Interviewer: The target is a Lichtheimia protein containing a hydrophobic surface binding protein A domain. How does the starting 67-residue minibinder sit on it?

Target: MKFTTITAIAVALTTVNAFSINRRATSTCGEDLDAMDNQFDVLDKLSRSWTPSIGGYLGALKAQQEASKLQSIVVSATKSCHYSSPPSEEETEHAMRQLDDMIPRMESYLDHIAAQKAQYDSVLLVSPLVKNNLKSMHAKTNELKKVVLNSTPEAHYDKMAGYFNQIDDAYGRVYGVYGH

Starting binder: MTKRQKLAKSLVDEAMKAWEDNDAMKETLKEMKEKIPTANDEQLVEIIILAILMEVQKAEEQLEEEQ

Here is the predicted structure of the unmutated complex.
């Protein structure tokens, strides 16, 4: 006895989809921090390829879409990094390494966005869109900061706060350019 | 208001409904709406185009969520 081609394909697709389903609703803090880091790399690459060409609005809206994905990941991290009991020293040190690795990529993106303002200004409404995305990203990141610092053991608190100070400084530099 | 200004306002208002759940998009649409009274014809066309593209993007995002 053999399966029909249609039946076998449907079963295989269902099985593969079940294996491929990302458990985003129950992601871990470590998974969310990795996704955040990856999304800053996506944003950095998109921002460097953008030009004020005829399709400048489409590129700006694509960048907005990817920034909205980052914000969703930050919101997820705010939930997944909210520990009901103190995380282990190993979990805390792992998160600190992830933040330390992410910050240069975030700075690369944000500093480029600041440097590129004149080009964004050459297309009506692109600078307002960029500014409003940055404002929303920073607000969501400040919510994550509260959750992470509240869960950070005292021995690591000053170092963890140092990472968020670097993040705030990076946003501060770009705000200085966009007239915060 | 001119007919082009009324069209721009209508399209921006529709896009604001579509994007009410996204602070960055909603604030950008508010700024677009505030520009309409003083916009020249070229600027009105740009506002109209961007509002339409923002609605298209929302529709594409909803299709991706269903996939």

Designer: Binder helix 2 lies along target L125, L129, K131 and N132, while helix 3 covers a largely hydrophobic patch formed by target Y57, L58, L61 and L124. All structures and binding effects here are computed rather than measured. Each variant is compared with the template, the best design so far.

Interviewer: Binder E27 touches target N132, E31 bonds with target K131 and N132, and L50 rests on target Y57, L61 and L125. Would I regret ordering E27D, E31D and L50F together?

Designer: Probably; predicted binding gets far worse, with no reliable pose. Shorter acids may lose their reach, or the ring may crowd the patch.

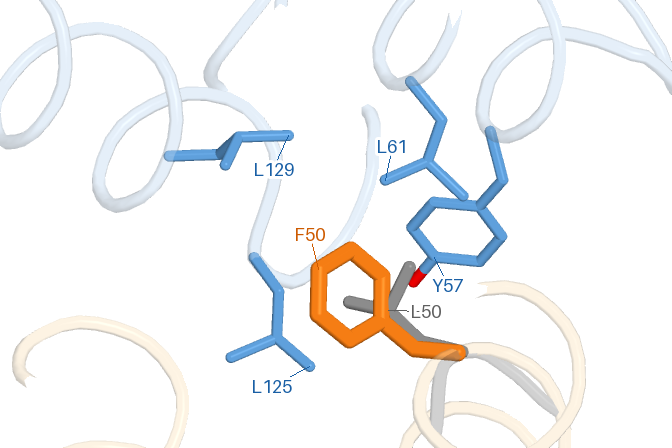
L50F overlaid on the template pose near target Y57, L61 and L125, with the old side chain gray, the new one orange and target residues blue. Dashes in these pictures mark polar contacts in a single prediction; the text follows the consensus of the predictions, so the two can differ.

Interviewer: Now L50F, on that same patch, comes with I49E, where the isoleucine has no lasting target contact. Keep it or drop it?

Designer: Drop it; modelled binding suffers badly. The binder's placement is uncertain, so contacts can't tell us which edit is responsible.

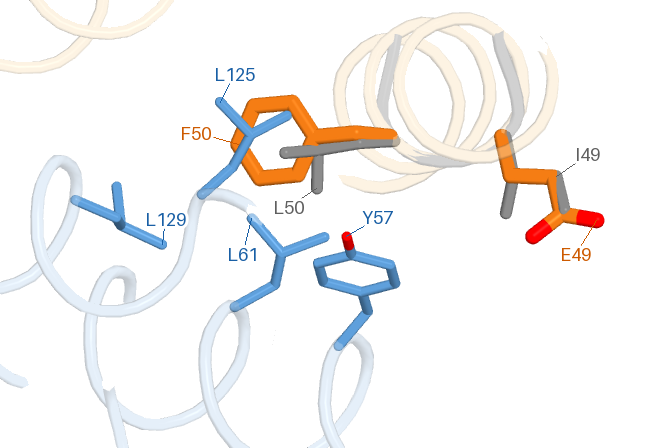
L50F and I49E overlaid near target Y57, L61 and L125.

Interviewer: Binder Q57 touches target L61 and hydrogen-bonds to target Q64, while E31 forms a salt bridge with target K131. Explain what E31D plus Q57K does to binding.

Designer: The pair is predicted to impair it severely, leaving no clear pose. It may disturb polar anchors on both helices at once.

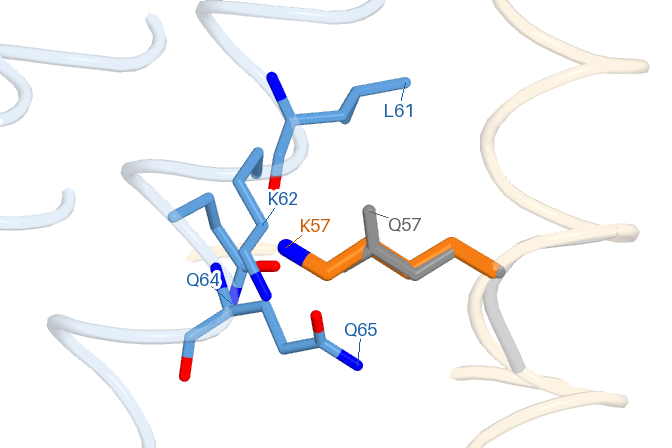
Q57K overlaid near target L61 and Q64.

Interviewer: Binder A24 sits against target N132 and N133, and E27 against that same N132. Before I put A24S with E27Y on the order sheet, does it hurt binding?

Designer: Yes, expected binding suffers greatly, and the binder finds no definite position. A buried hydroxyl or a bulky ring might fit poorly beside those asparagines.

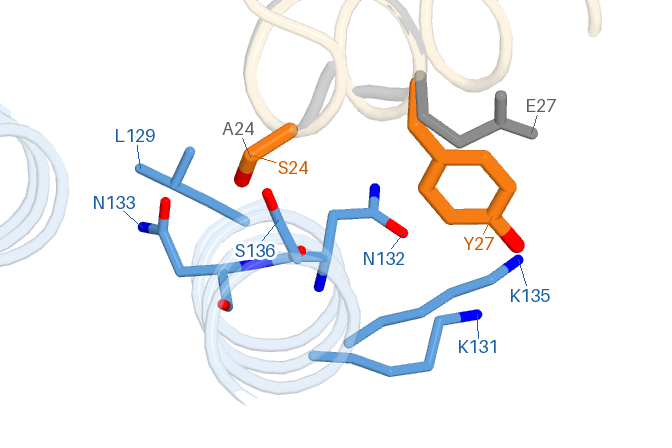
A24S and E27Y overlaid near target N132 and N133.

Interviewer: Binder L50 covers the hydrophobic patch, and E61 just grazes target Q65. Is L50R with E61N something I'd regret?

Designer: Probably; computed binding is much weaker, with no dependable pose. I suspect the cost of burying arginine's charge among leucines, though that edit isn't isolated.

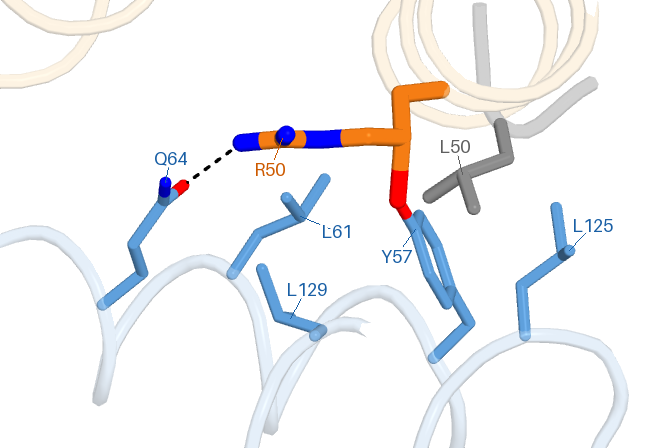
L50R near target Y57, L61 and L125.

Interviewer: Binder E46 hydrogen-bonds to target Y57 and touches target L124; Q57 meets target L61 and Q64. Would you keep the E46D, Q57R variant?

Designer: Drop it; predicted binding falls sharply and the placement is unresolved. Arginine may be too long to reproduce glutamine's hydrogen bond, and the shorter acid could contribute.

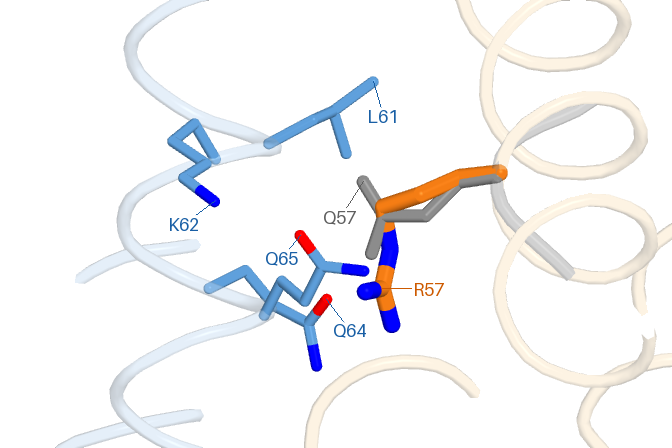
Q57R overlaid near target L61 and Q64.

Interviewer: Explain what E27K, K35R and E46N do together. The old residues touch target N132, L125, and Y57 with L124, respectively.

Designer: They greatly impair modelled binding, and no convincing complex emerges. Losing two acids and adding a positive charge may be unfavorable at a site containing target K131.

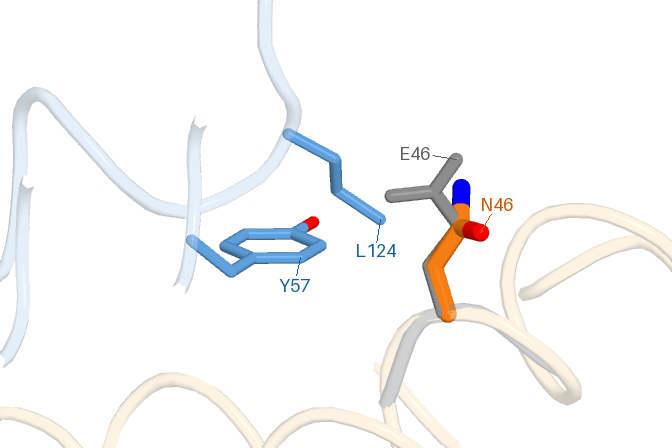
E46N overlaid near target Y57 and L124.

Interviewer: Back to binder A24 and E27, both against target N132. Before I order A24H with E27S, does it hurt?

Designer: Yes, binding is predicted to suffer heavily, with no settled pose. Histidine may need more room than alanine's spot offers, but the serine could matter too.

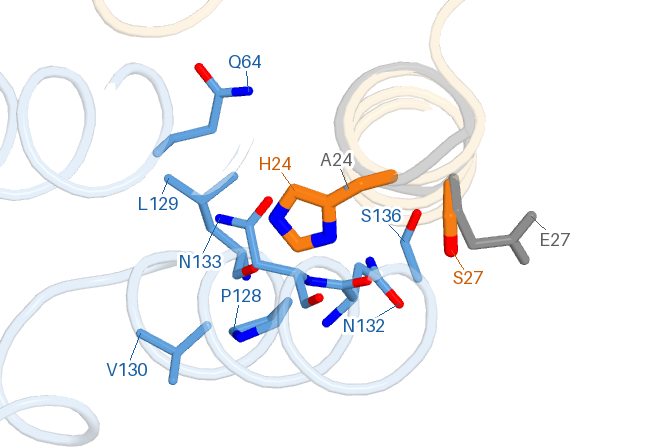
A24H and E27S overlaid near target N132 and N133.

Interviewer: Binder E46 contacts target Y57 and L124, and M54 leans on target L61. Would I regret E46K with M54F?

Designer: Probably; expected binding is far worse and the pose uncertain. Reversing the charge may upset the tyrosine contact, or a rigid ring may not fit where flexible methionine does.

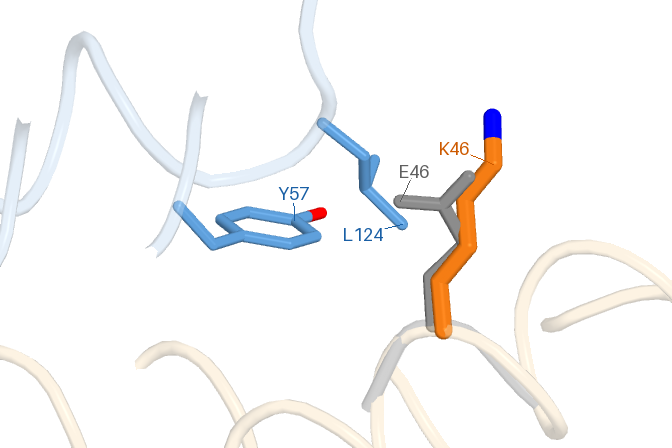
E46K overlaid near target Y57 and L124.

Interviewer: The template is still the starting design, with E27 on target N132 and K35 on target L125. Keep or drop E27D with K35L?

Designer: Keep it; predicted binding improves, and this becomes the template. The pose shifts, with D27 still against target N132 and L35 only brushing target L125. Leucine may suit that nonpolar neighborhood better than lysine, but the contacts don't clearly explain the gain.

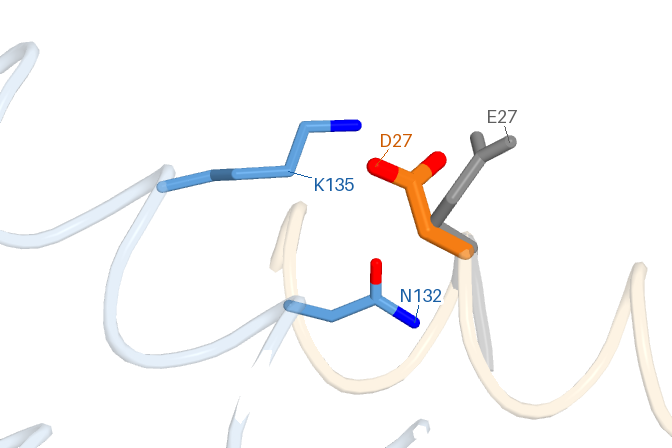
E27D near target N132 and K135, with the old binder overlaid on the new pose.

Interviewer: Explain what E46D with L50F does here. Binder E46 meets target Y57 and L124, and L50 meets target Y57, L61 and L125.

Designer: It enhances computed binding, so both edits join the template. The new residues keep those partners, including the hydrogen bond to target Y57, and phenylalanine may fill the patch more fully. Both edits also appear in much poorer variants, which suggests that their companions or the shifted pose matter.

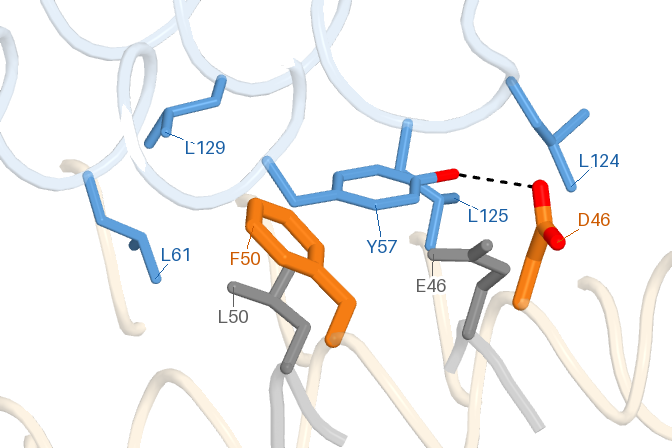
L50F and E46D near target Y57, L61, L124 and L125.

Interviewer: Binder M32 touches target L125, while N40 and I49 have no consistent target partner. Before I order M32A, N40T and I49E together, do they hurt?

Designer: No, they're actually predicted to help, and all three carry forward. A32 still touches target L125, and E49 now lies against target Y57. Binder M25, E31 and L35 gain target L129, P128 and L124, respectively. Meanwhile M25 and F50 lose target L61, and D46 loses its hydrogen bond. The smaller alanine may let helix 2 settle closer, though no single edit can take the credit.

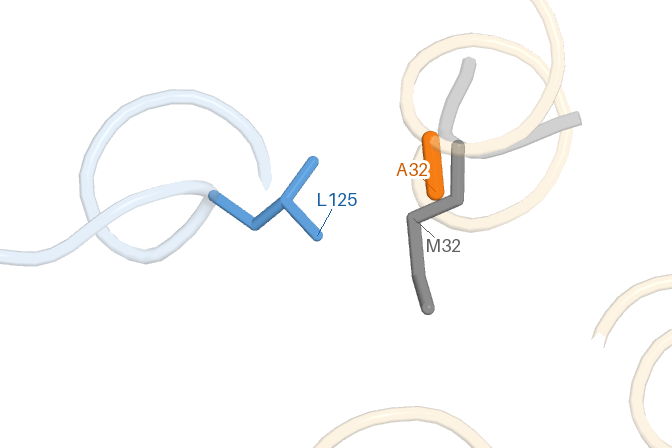
M32A beside target L125.

Interviewer: Neither M16 nor A59 of the binder holds a target contact. Would I regret M16I with A59R?

Designer: Not really; modelled binding is about unchanged, and the template stays. Binder L53 picks up target L61 as Q57 loses it. Both edited residues remain off the interface, which probably explains the tie.

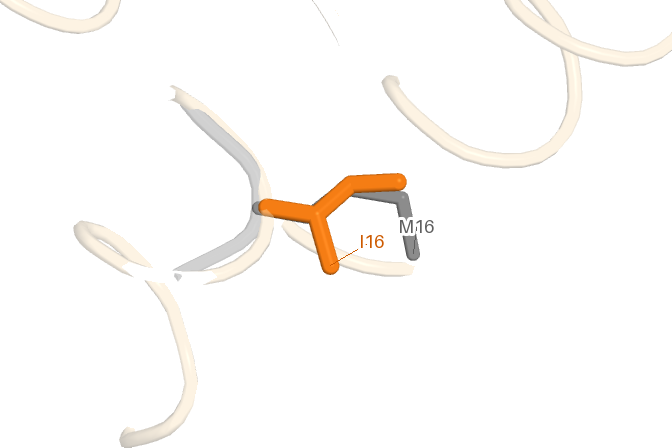
M16I, with no target residue close enough to draw.

Interviewer: Binder E31 engages target P128, K131 and N132. D46 and F50 share target Y57 and touch target L124 and L125, respectively. Keep or drop E31F, D46L and F50K?

Designer: Drop it; predicted binding suffers severely, with no trustworthy pose. Removing the salt-bridging acid and putting a charge on the hydrophobic patch are both plausible causes.

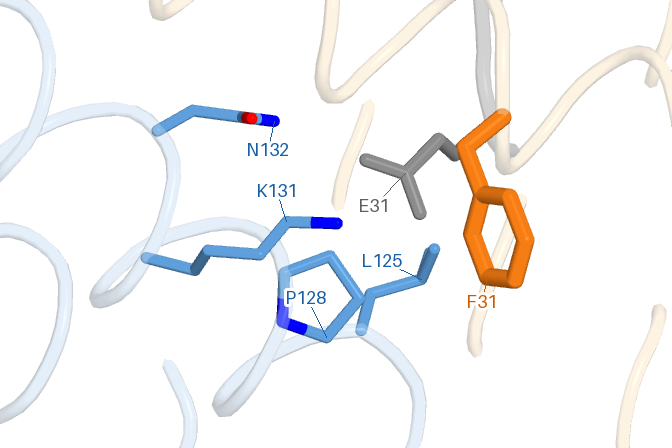
E31F overlaid near target P128, K131 and N132.

Interviewer: Explain what E31D with K58A does. It shortens that same acid and replaces a binder lysine with no regular target contact.

Designer: It leaves computed binding essentially unchanged, so the template stands. D31 keeps the hydrogen bond to target N132 but loses target K131 and P128. Binder M25 and F50 regain target L61, while M25 loses target L129 and T28 loses target P128. The salt bridge seems dispensable here, perhaps because repacking compensates.

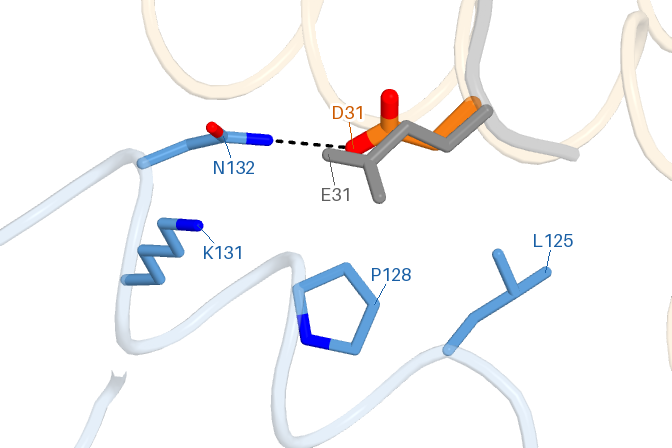
E31D near target P128, K131 and N132.

Interviewer: Binder R4 and D23 make no persistent target contacts. Before R4L with D23P goes on the order sheet, does it hurt?

Designer: No, it's predicted to be essentially neutral, and neither edit is adopted. The new residues don't engage the target either, the likely reason so little changes.

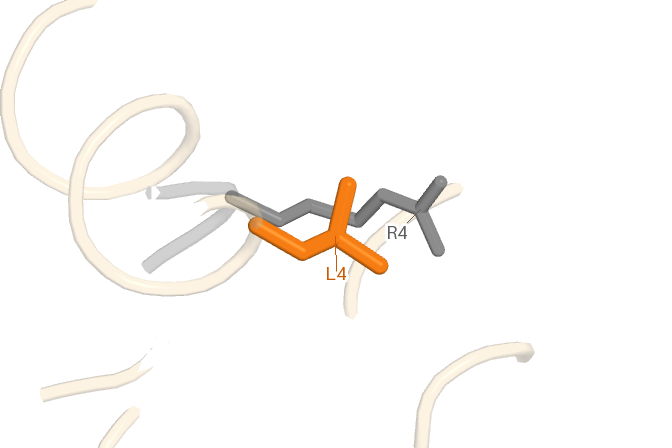
R4L, with no target residue near enough to show.

Interviewer: Which design is best overall?

Designer: The one carrying E27D, M32A, K35L, N40T, E46D, I49E and L50F. Its predicted binding is far better than the starting design's, and its interface is modelled with confidence.

Final binder: MTKRQKLAKSLVDEAMKAWEDNDAMKDTLKEAKELIPTATDEQLVDIIEFAILMEVQKAEEQLEEEQ

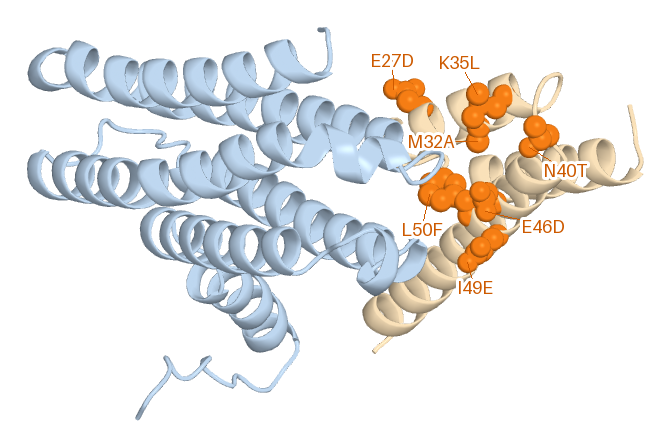
The final complex, with the target pale blue, the binder pale orange and side chains that differ from the start as orange spheres.

Interviewer: So what does this target want from a binder?

Designer: The predictions favor nonpolar cover for its hydrophobic patch: binder F50 on target Y57 and L125, M54 on target L61, and small A32 with L35 at the target's L124–L125 loop. Acids fit alongside, with binder D46 and E49 against target Y57.

They also favor polar partners around that patch. Binder T28 and E31 hydrogen-bond to target N132, with aspartate tolerated at 31 in the final setting, and Q57 hydrogen-bonds to target Q64. Compact A24 fits against target N132 and N133.

They disfavor variants with positive charges at binder 46, 50 or 57, or larger residues at 24. Those edits always come with others, so the warnings are inferences, and an edit from a poor variant can still belong in a better one.